Designing a minibinder against a 4Fe-4S ferredoxin

The site on this TACK group 4Fe-4S ferredoxin posed a mixed chemical problem: a binder had to cover exposed aromatic and proline rings while accommodating acidic and basic side chains close by.

Target sequence: MLEFDQKSGGESLKVIEIRISQDLCKGCLLCVWACPYGVLEAGKERNYRGVEVPIVTKLEECRACRLCEYRCPDFAIQVITDKDVEKLREAEQMELRWQRRVELAEEVGGSE

Starting binder, 78 residues: SNYGYELSISFTKDWDKLIEEGLKSEEEVLEKTKIIKDKFVKKIKEHPQKYSKEFRKNFVIRHKNMKDILLDLVKQNQ

Modelled complex:
Amino acid sequence: MLEFDQKSGGESLKVIEIRISQDLCKGCLLCVWACPYGVLEAGKERNYRGVEVPIVTKLEECRACRLCEYRCPDFAIQVITDKDVEKLREAEQMELRWQRRVELAEEVGGSE
Amino acid sequence: SNYGYELSISFTKDWDKLIEEGLKSEEEVLEKTKIIKDKFVKKIKEHPQKYSKEFRKNFVIRHKNMKDILLDLVKQNQ
């Protein structure tokens, strides 16, 4: 068991990282305002798309409540816990299956 | 318009309705969240050029995370 017990009666989750997609994020900062523990801040620089992507400044304060994920309208932010590792692998496998179906359709040609 | 943004807003609204509904069992959570997943997978497939690989992967992860939240809520009530 790798978990911390935060309170009696609950299982603690270990937060590994918070990912914020540079491609999907539009810089609305709703995640910053949603976080009750001050884990996120507005970014100080614009990225290659001209977007100030939020930054993770206090990962250790994260409680994996997922409010930032819930508020993000772009699916750009993800809290990754030790419980989530299998979800990441499964999502990658589903994407690989999707890509293979697209490639096969293009190789067979247009209409069947 | 940005189909990714519109799709994620619609997903969140469907999710809000499930939370407000107050689901009572694991079976009900699995059924209702599968309906949401299938709806959005269909929309993604209908417009494959609109949704990046990263968006599709993040949708899958987001759906699983929200399903886990509902399952935890059911456990807390029973």

Every structure and outcome here was a computed prediction, and none was measured. Below, positions belong to the binder, and names such as F75 belong to the target unless marked otherwise.

The binder's first helix lay against Y70, P73 and F75. Its third helix, which included positions 53 to 69, touched both the F75 loop and the target helix bearing K87 and E95. Each variant was built on and compared with the current lead, initially the starting binder.

1. The replacements were E to L at position 54, which had hydrogen-bonded to S21, and K to E at position 64, which had salt-bridged to E90. Relative to the current lead, predicted binding deteriorated. No reliable pose emerged, but a lost hydrogen bond and an acid facing E90 were plausible costs.

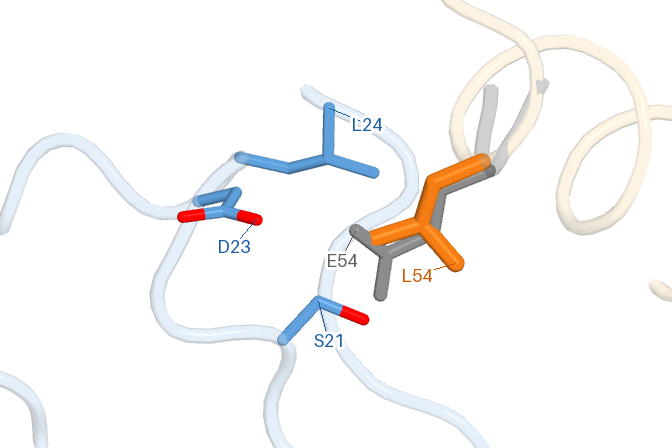
E to L at position 54 near S21, D23 and L24, with the old side chain gray, the new one orange and target residues blue. These views use one predicted model apiece and draw its polar contacts as dashes; the text counts only contacts that most of the models share.

2. This variant combined E to Q at position 54, beside S21; R to K at position 62, which had hydrogen-bonded to the E69 and I77 backbone; and K to D at position 64, the partner of E90. It likely ranked below the current lead. Its placement was uncertain, though repulsion from E90 may again have contributed.

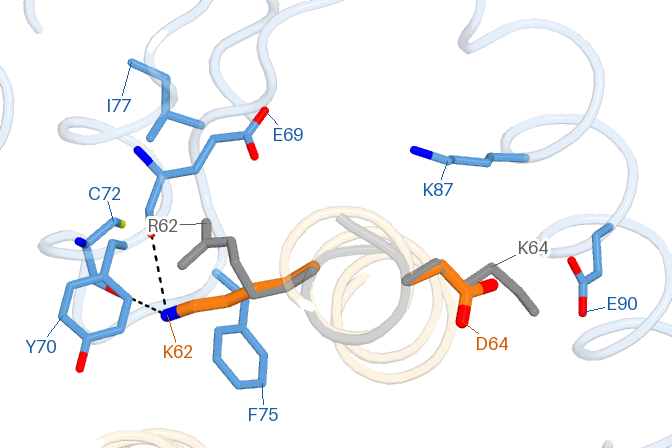
R to K at position 62 and K to D at position 64, with E69, F75, K87 and E90.

3. Next came S to N at position 8, N to S at position 58 and I to L at position 69. The serine had hydrogen-bonded to the P73 backbone and the asparagine to Q78 and the F75 backbone, while the isoleucine had grazed R66. Modelling estimated that these replacements diminished binding. The pose was unresolved, but serine may have been too short to bridge F75 and Q78.

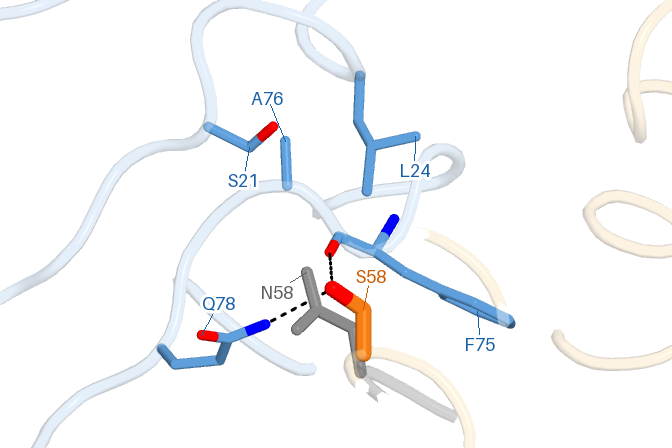
N to S at position 58, near F75 and Q78.

4. W to F at position 15, which had rested on Y70, accompanied R to K at position 62, beside E69 and F75. Computed binding weakened. Without a dependable pose, the smaller ring and the loss of arginine's branched hydrogen-bonding group both remained possible causes.

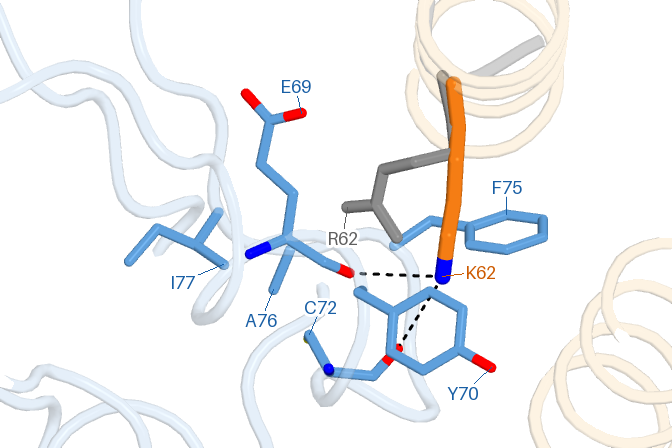
R to K at position 62, near E69, F75 and I77.

5. F to W at position 11, against F75, was paired with K to R at position 53, which had salt-bridged to E92 and touched E95. The variant likely ranked alongside the current lead, which was retained. Tryptophan reached Y70 as well as F75, while arginine lay against E95 and Q99 without the salt bridge, so gains and losses perhaps cancelled.

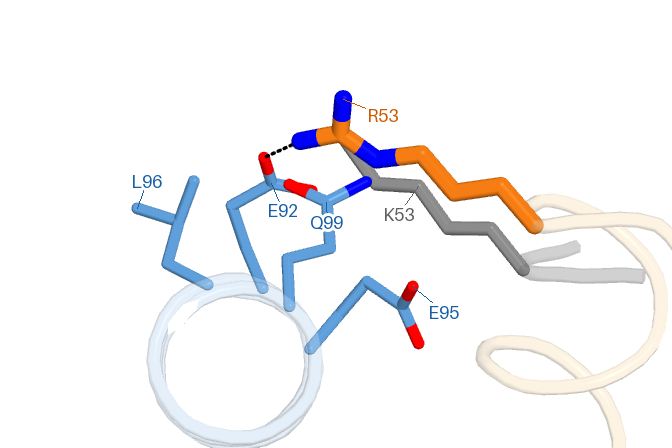
K to R at position 53, near E92, E95 and Q99.

6. S to A at position 8 and R to K at position 62 altered side chains that had hydrogen-bonded to target backbone, the first at P73 and the second at E69 and I77. The pair was estimated to reduce binding. No trustworthy structure showed which replacement mattered.

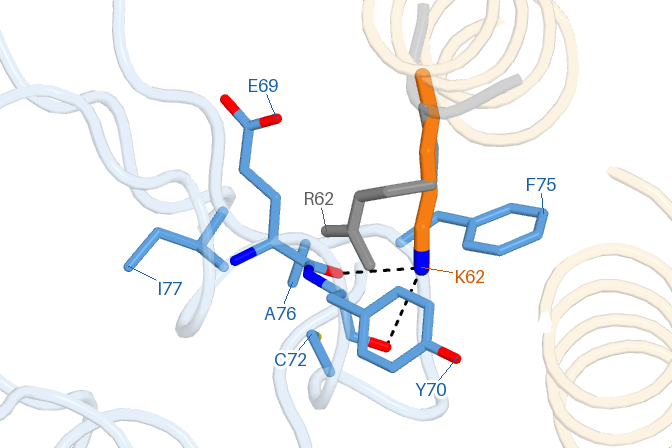
R to K at position 62, with E69, C72 and I77.

7. The third helix received K to E at position 57, which had salt-bridged to E92; I to L at position 61, nestled among Q78, L88 and A91; and N to R at position 65, which had hydrogen-bonded to E69 and K87. Predicted binding deteriorated. The geometry was uncertain, but glutamate near E92 and arginine near R66 and K87 both risked repulsion.

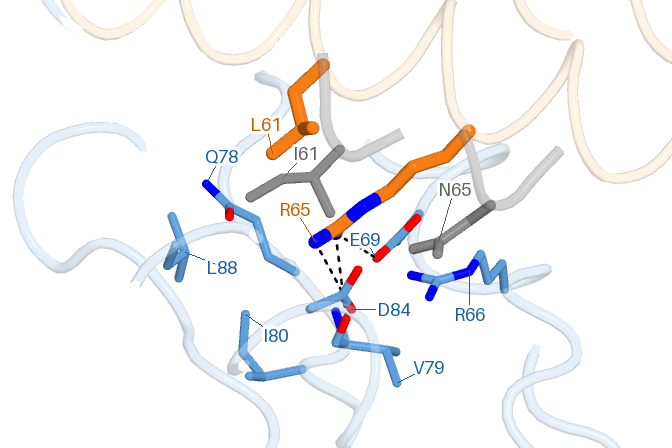
N to R at position 65 and I to L at position 61, near R66, E69, Q78 and L88.

8. This variant carried I to N at position 19, which had lacked a stable target contact; K to Y at position 45, on the second helix beside W98 and R101; and N to Y at position 65, between E69 and K87. It was predicted to bind less well than the current lead. No pose was convincing, though tyrosine may have been too bulky for asparagine's polar niche.

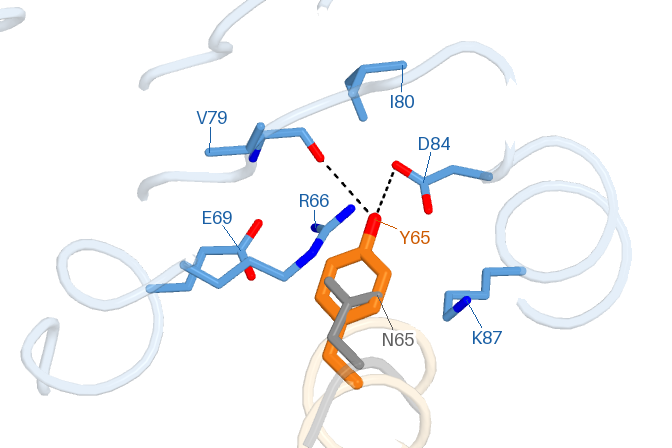
N to Y at position 65, near R66, E69 and K87.

9. K to R at position 45, against W98, joined K to Y at position 53, the partner of E92, and N to W at position 65, the partner of E69 and K87. Modelling estimated greatly diminished binding. New contacts could not be assigned, but both rings probably sacrificed polar interactions.

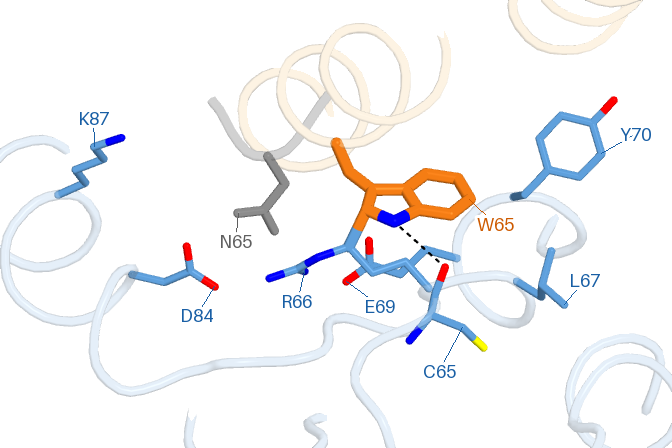
N to W at position 65, near R66, E69 and K87.

10. N to S at position 58, the link to F75 and Q78, came with D to L at position 68, which had salt-bridged to K87. Predicted binding deteriorated sharply. The pose was unreliable, but leucine could not have kept that salt bridge, perhaps compounding the shortening at position 58.

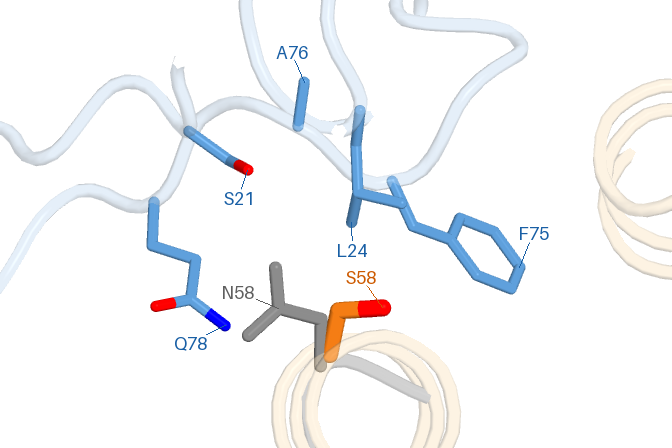
N to S at position 58 near F75 and Q78, laid onto the current lead's pose.

11. The replacements were E to S at position 54, N to E at position 58 and N to Y at position 65, whose hydrogen-bond partners had included S21, F75 and E69, respectively. The variant likely ranked far below the current lead. It found no settled placement, possibly because several hydrogen bonds were disrupted together; glutamate, for one, lacked asparagine's donor group.

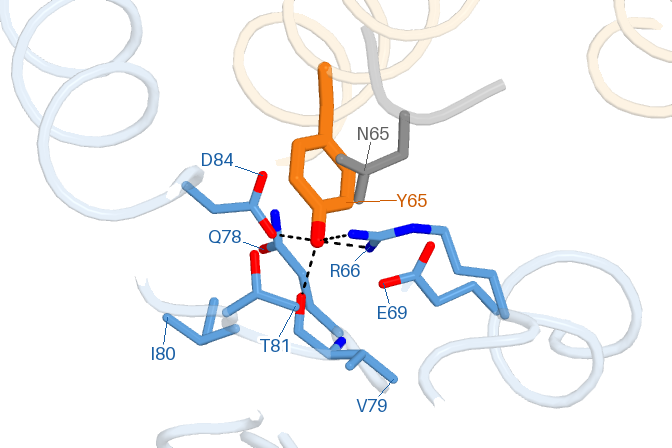
N to Y at position 65, with R66, E69 and D84.

12. R to N at position 56 and K to N at position 57 replaced the salt-bridge partners of E95 and E92, alongside N to P at position 65, beside E69 and K87. Estimated binding fell steeply. No clear pose resulted, but the lost positive charges and a proline within a helix were both plausible causes.

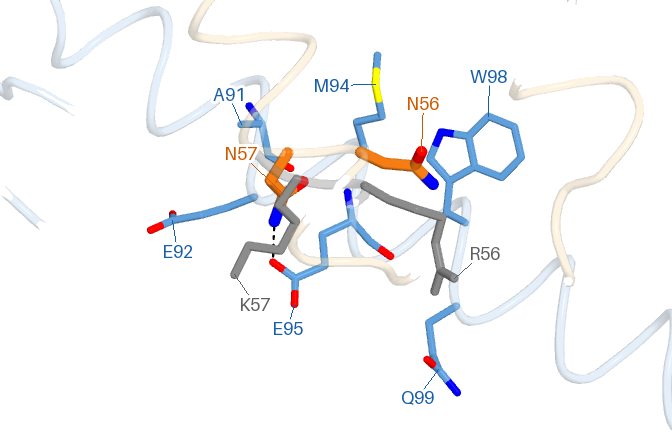
K to N at position 57 and R to N at position 56, near E92, E95 and W98.

13. This variant combined S to G at position 8, which had hydrogen-bonded to P73; T to I at position 12, which had brushed Y70; and K to S at position 64, against K87 and E90. Predicted binding improved greatly, and this became the current lead. Isoleucine packed against R71 and P73, glycine skimmed P73 and F75, and serine still touched K87. The binder's R62 also reached the C72 backbone. A small residue beside a larger hydrophobic one may have seated the loop better, although no replacement was tested alone.

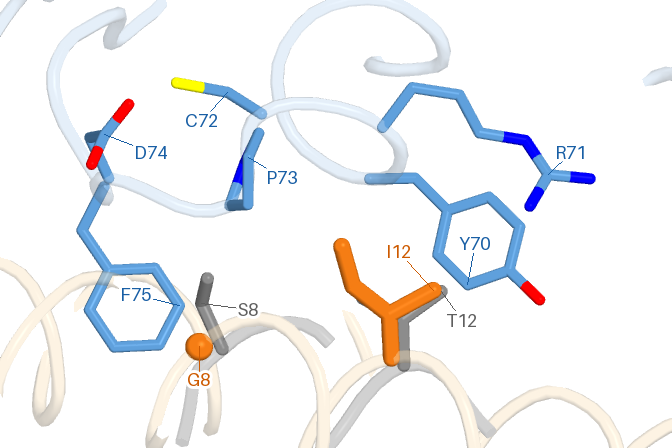
S to G at position 8 and T to I at position 12, near R71, P73 and F75.

14. Next were E to Q at position 54, beside S21 and L24; I to L at position 61, against Q78, L88 and A91; and R to K at position 62, bonded to the E69, C72 and I77 backbone. The variant likely ranked level with the current lead and was not kept. Glutamine made only glancing contact, leucine touched K87 and L88, and lysine hydrogen-bonded to the E69, Y70 and C72 backbone. Lysine thus seemed tolerable in this setting.

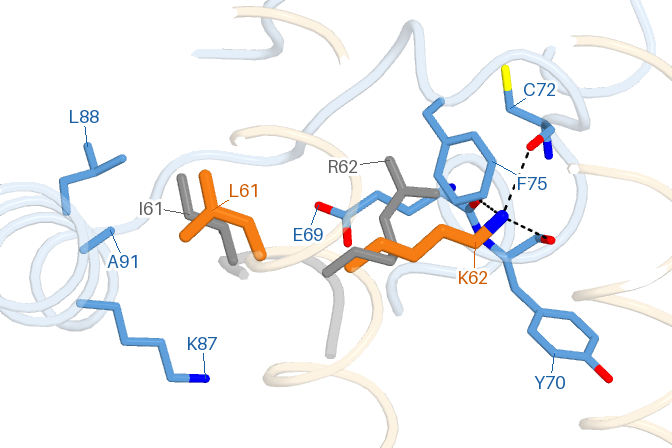
R to K at position 62 and I to L at position 61, with E69, Y70, C72 and L88.

15. I to W at position 9, against P73, was paired with K to N at position 53, against E95. Modelling estimated that the pair boosted binding, and both were carried forward. Tryptophan covered L30 as well as P73, while asparagine made no lasting contact and the salt bridges from positions 56 and 57 disappeared. Broader nonpolar packing probably outweighed those losses.

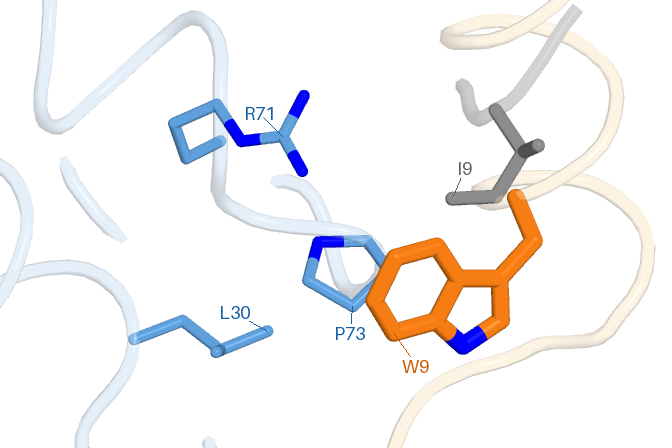
I to W at position 9, near L30, R71 and P73.

16. The first helix received G to W at position 8, close to P73 and F75; W to L at position 9, over L30 and P73; and D to F at position 16, which had hydrogen-bonded to Y70. Computed binding deteriorated severely, so the current lead stood. There was no credible pose, but tryptophan may have crowded the loop while the other replacements gave up packing and a hydrogen bond.

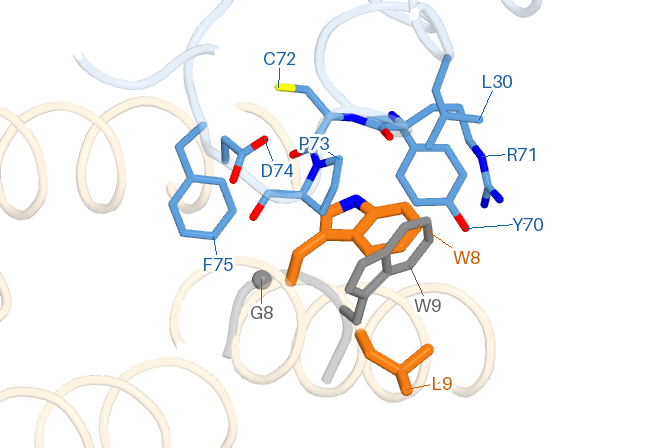
G to W at position 8 and W to L at position 9 near L30, P73 and F75, laid onto the current lead's pose.

17. This variant carried Y to E at position 5, in a loop touching P73 and D74; N to K at position 53, then without a steady partner; and R to H at position 62, bonded to target backbone. It likely ranked above the current lead, and replaced it. Glutamate salt-bridged to K26 despite lying near D74, lysine touched E95 and Q99, and the bridges from positions 56 and 57 returned. Histidine stayed against E69 and F75 without arginine's hydrogen bonds, so the added charge pairing may have supplied the gain.

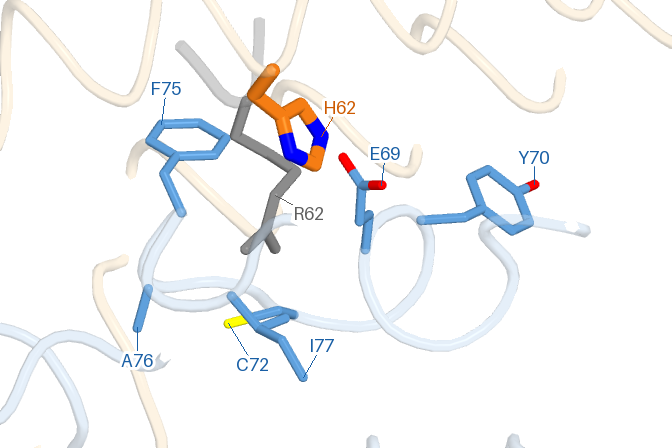
R to H at position 62, near E69, F75 and I77.

18. W to E at position 9, over L30 and P73, accompanied H to K at position 62, against E69 and F75. The pair was estimated to diminish binding and was not kept. Lysine hydrogen-bonded to the E69, Y70 and C72 backbone, but glutamate left L30 and scarcely reached P73, suggesting that lost nonpolar cover was the cost.

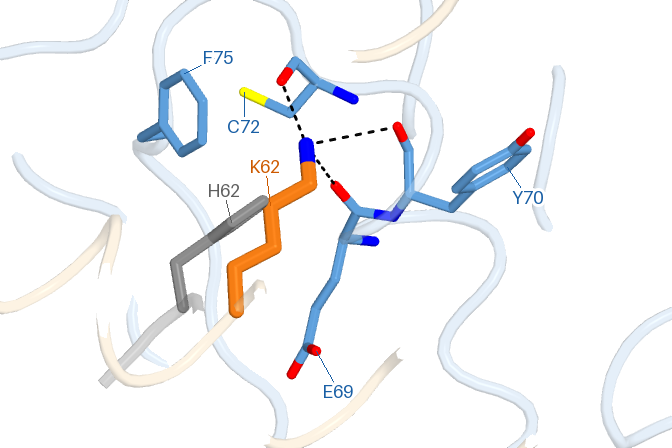
H to K at position 62, with E69, Y70, C72 and F75.

The best design was variant 17, predicted to bind far better than the start: SNYGEELGWSFIKDWDKLIEEGLKSEEEVLEKTKIIKDKFVKKIKEHPQKYSKEFRKNFVIHHSNMKDILLDLVKQNQ

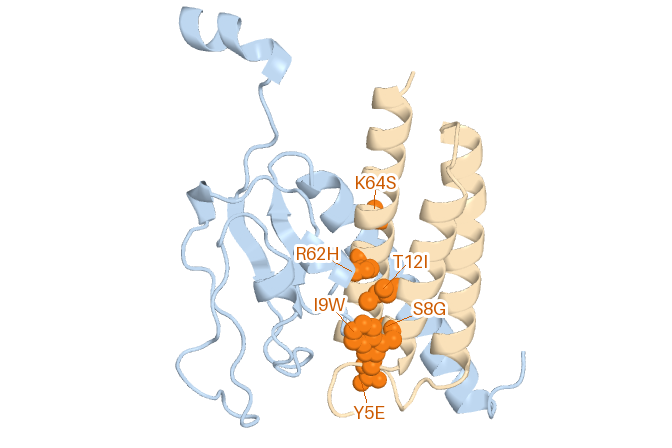
The final complex, with the target pale blue, the binder pale orange and side chains that differ from the start as orange spheres.

Overall, the predictions favored nonpolar cover for the target's L30, Y70, P73 and F75. The binder supplied it through W9, F11, I12, W15, F55 and F59, with glycine at position 8, while its V60 and I61 packed against the target helix around A91. Position 62 accommodated arginine or histidine, whereas lysine never appeared in an improved variant.

Around that core, the predictions favored matched polar partners: glutamate at position 5 for K26, basic residues at 56 and 57 for E95 and E92, aspartate at 68 for K87, a small serine at 64, and hydrogen-bonding asparagines at 58 and 65. They disfavored variants with bulk at 8 or 65, proline at 65, acids at 9, 57 or 64, or either replacement tried at 58. Because replacements always came in groups, each of these preferences remained an inference.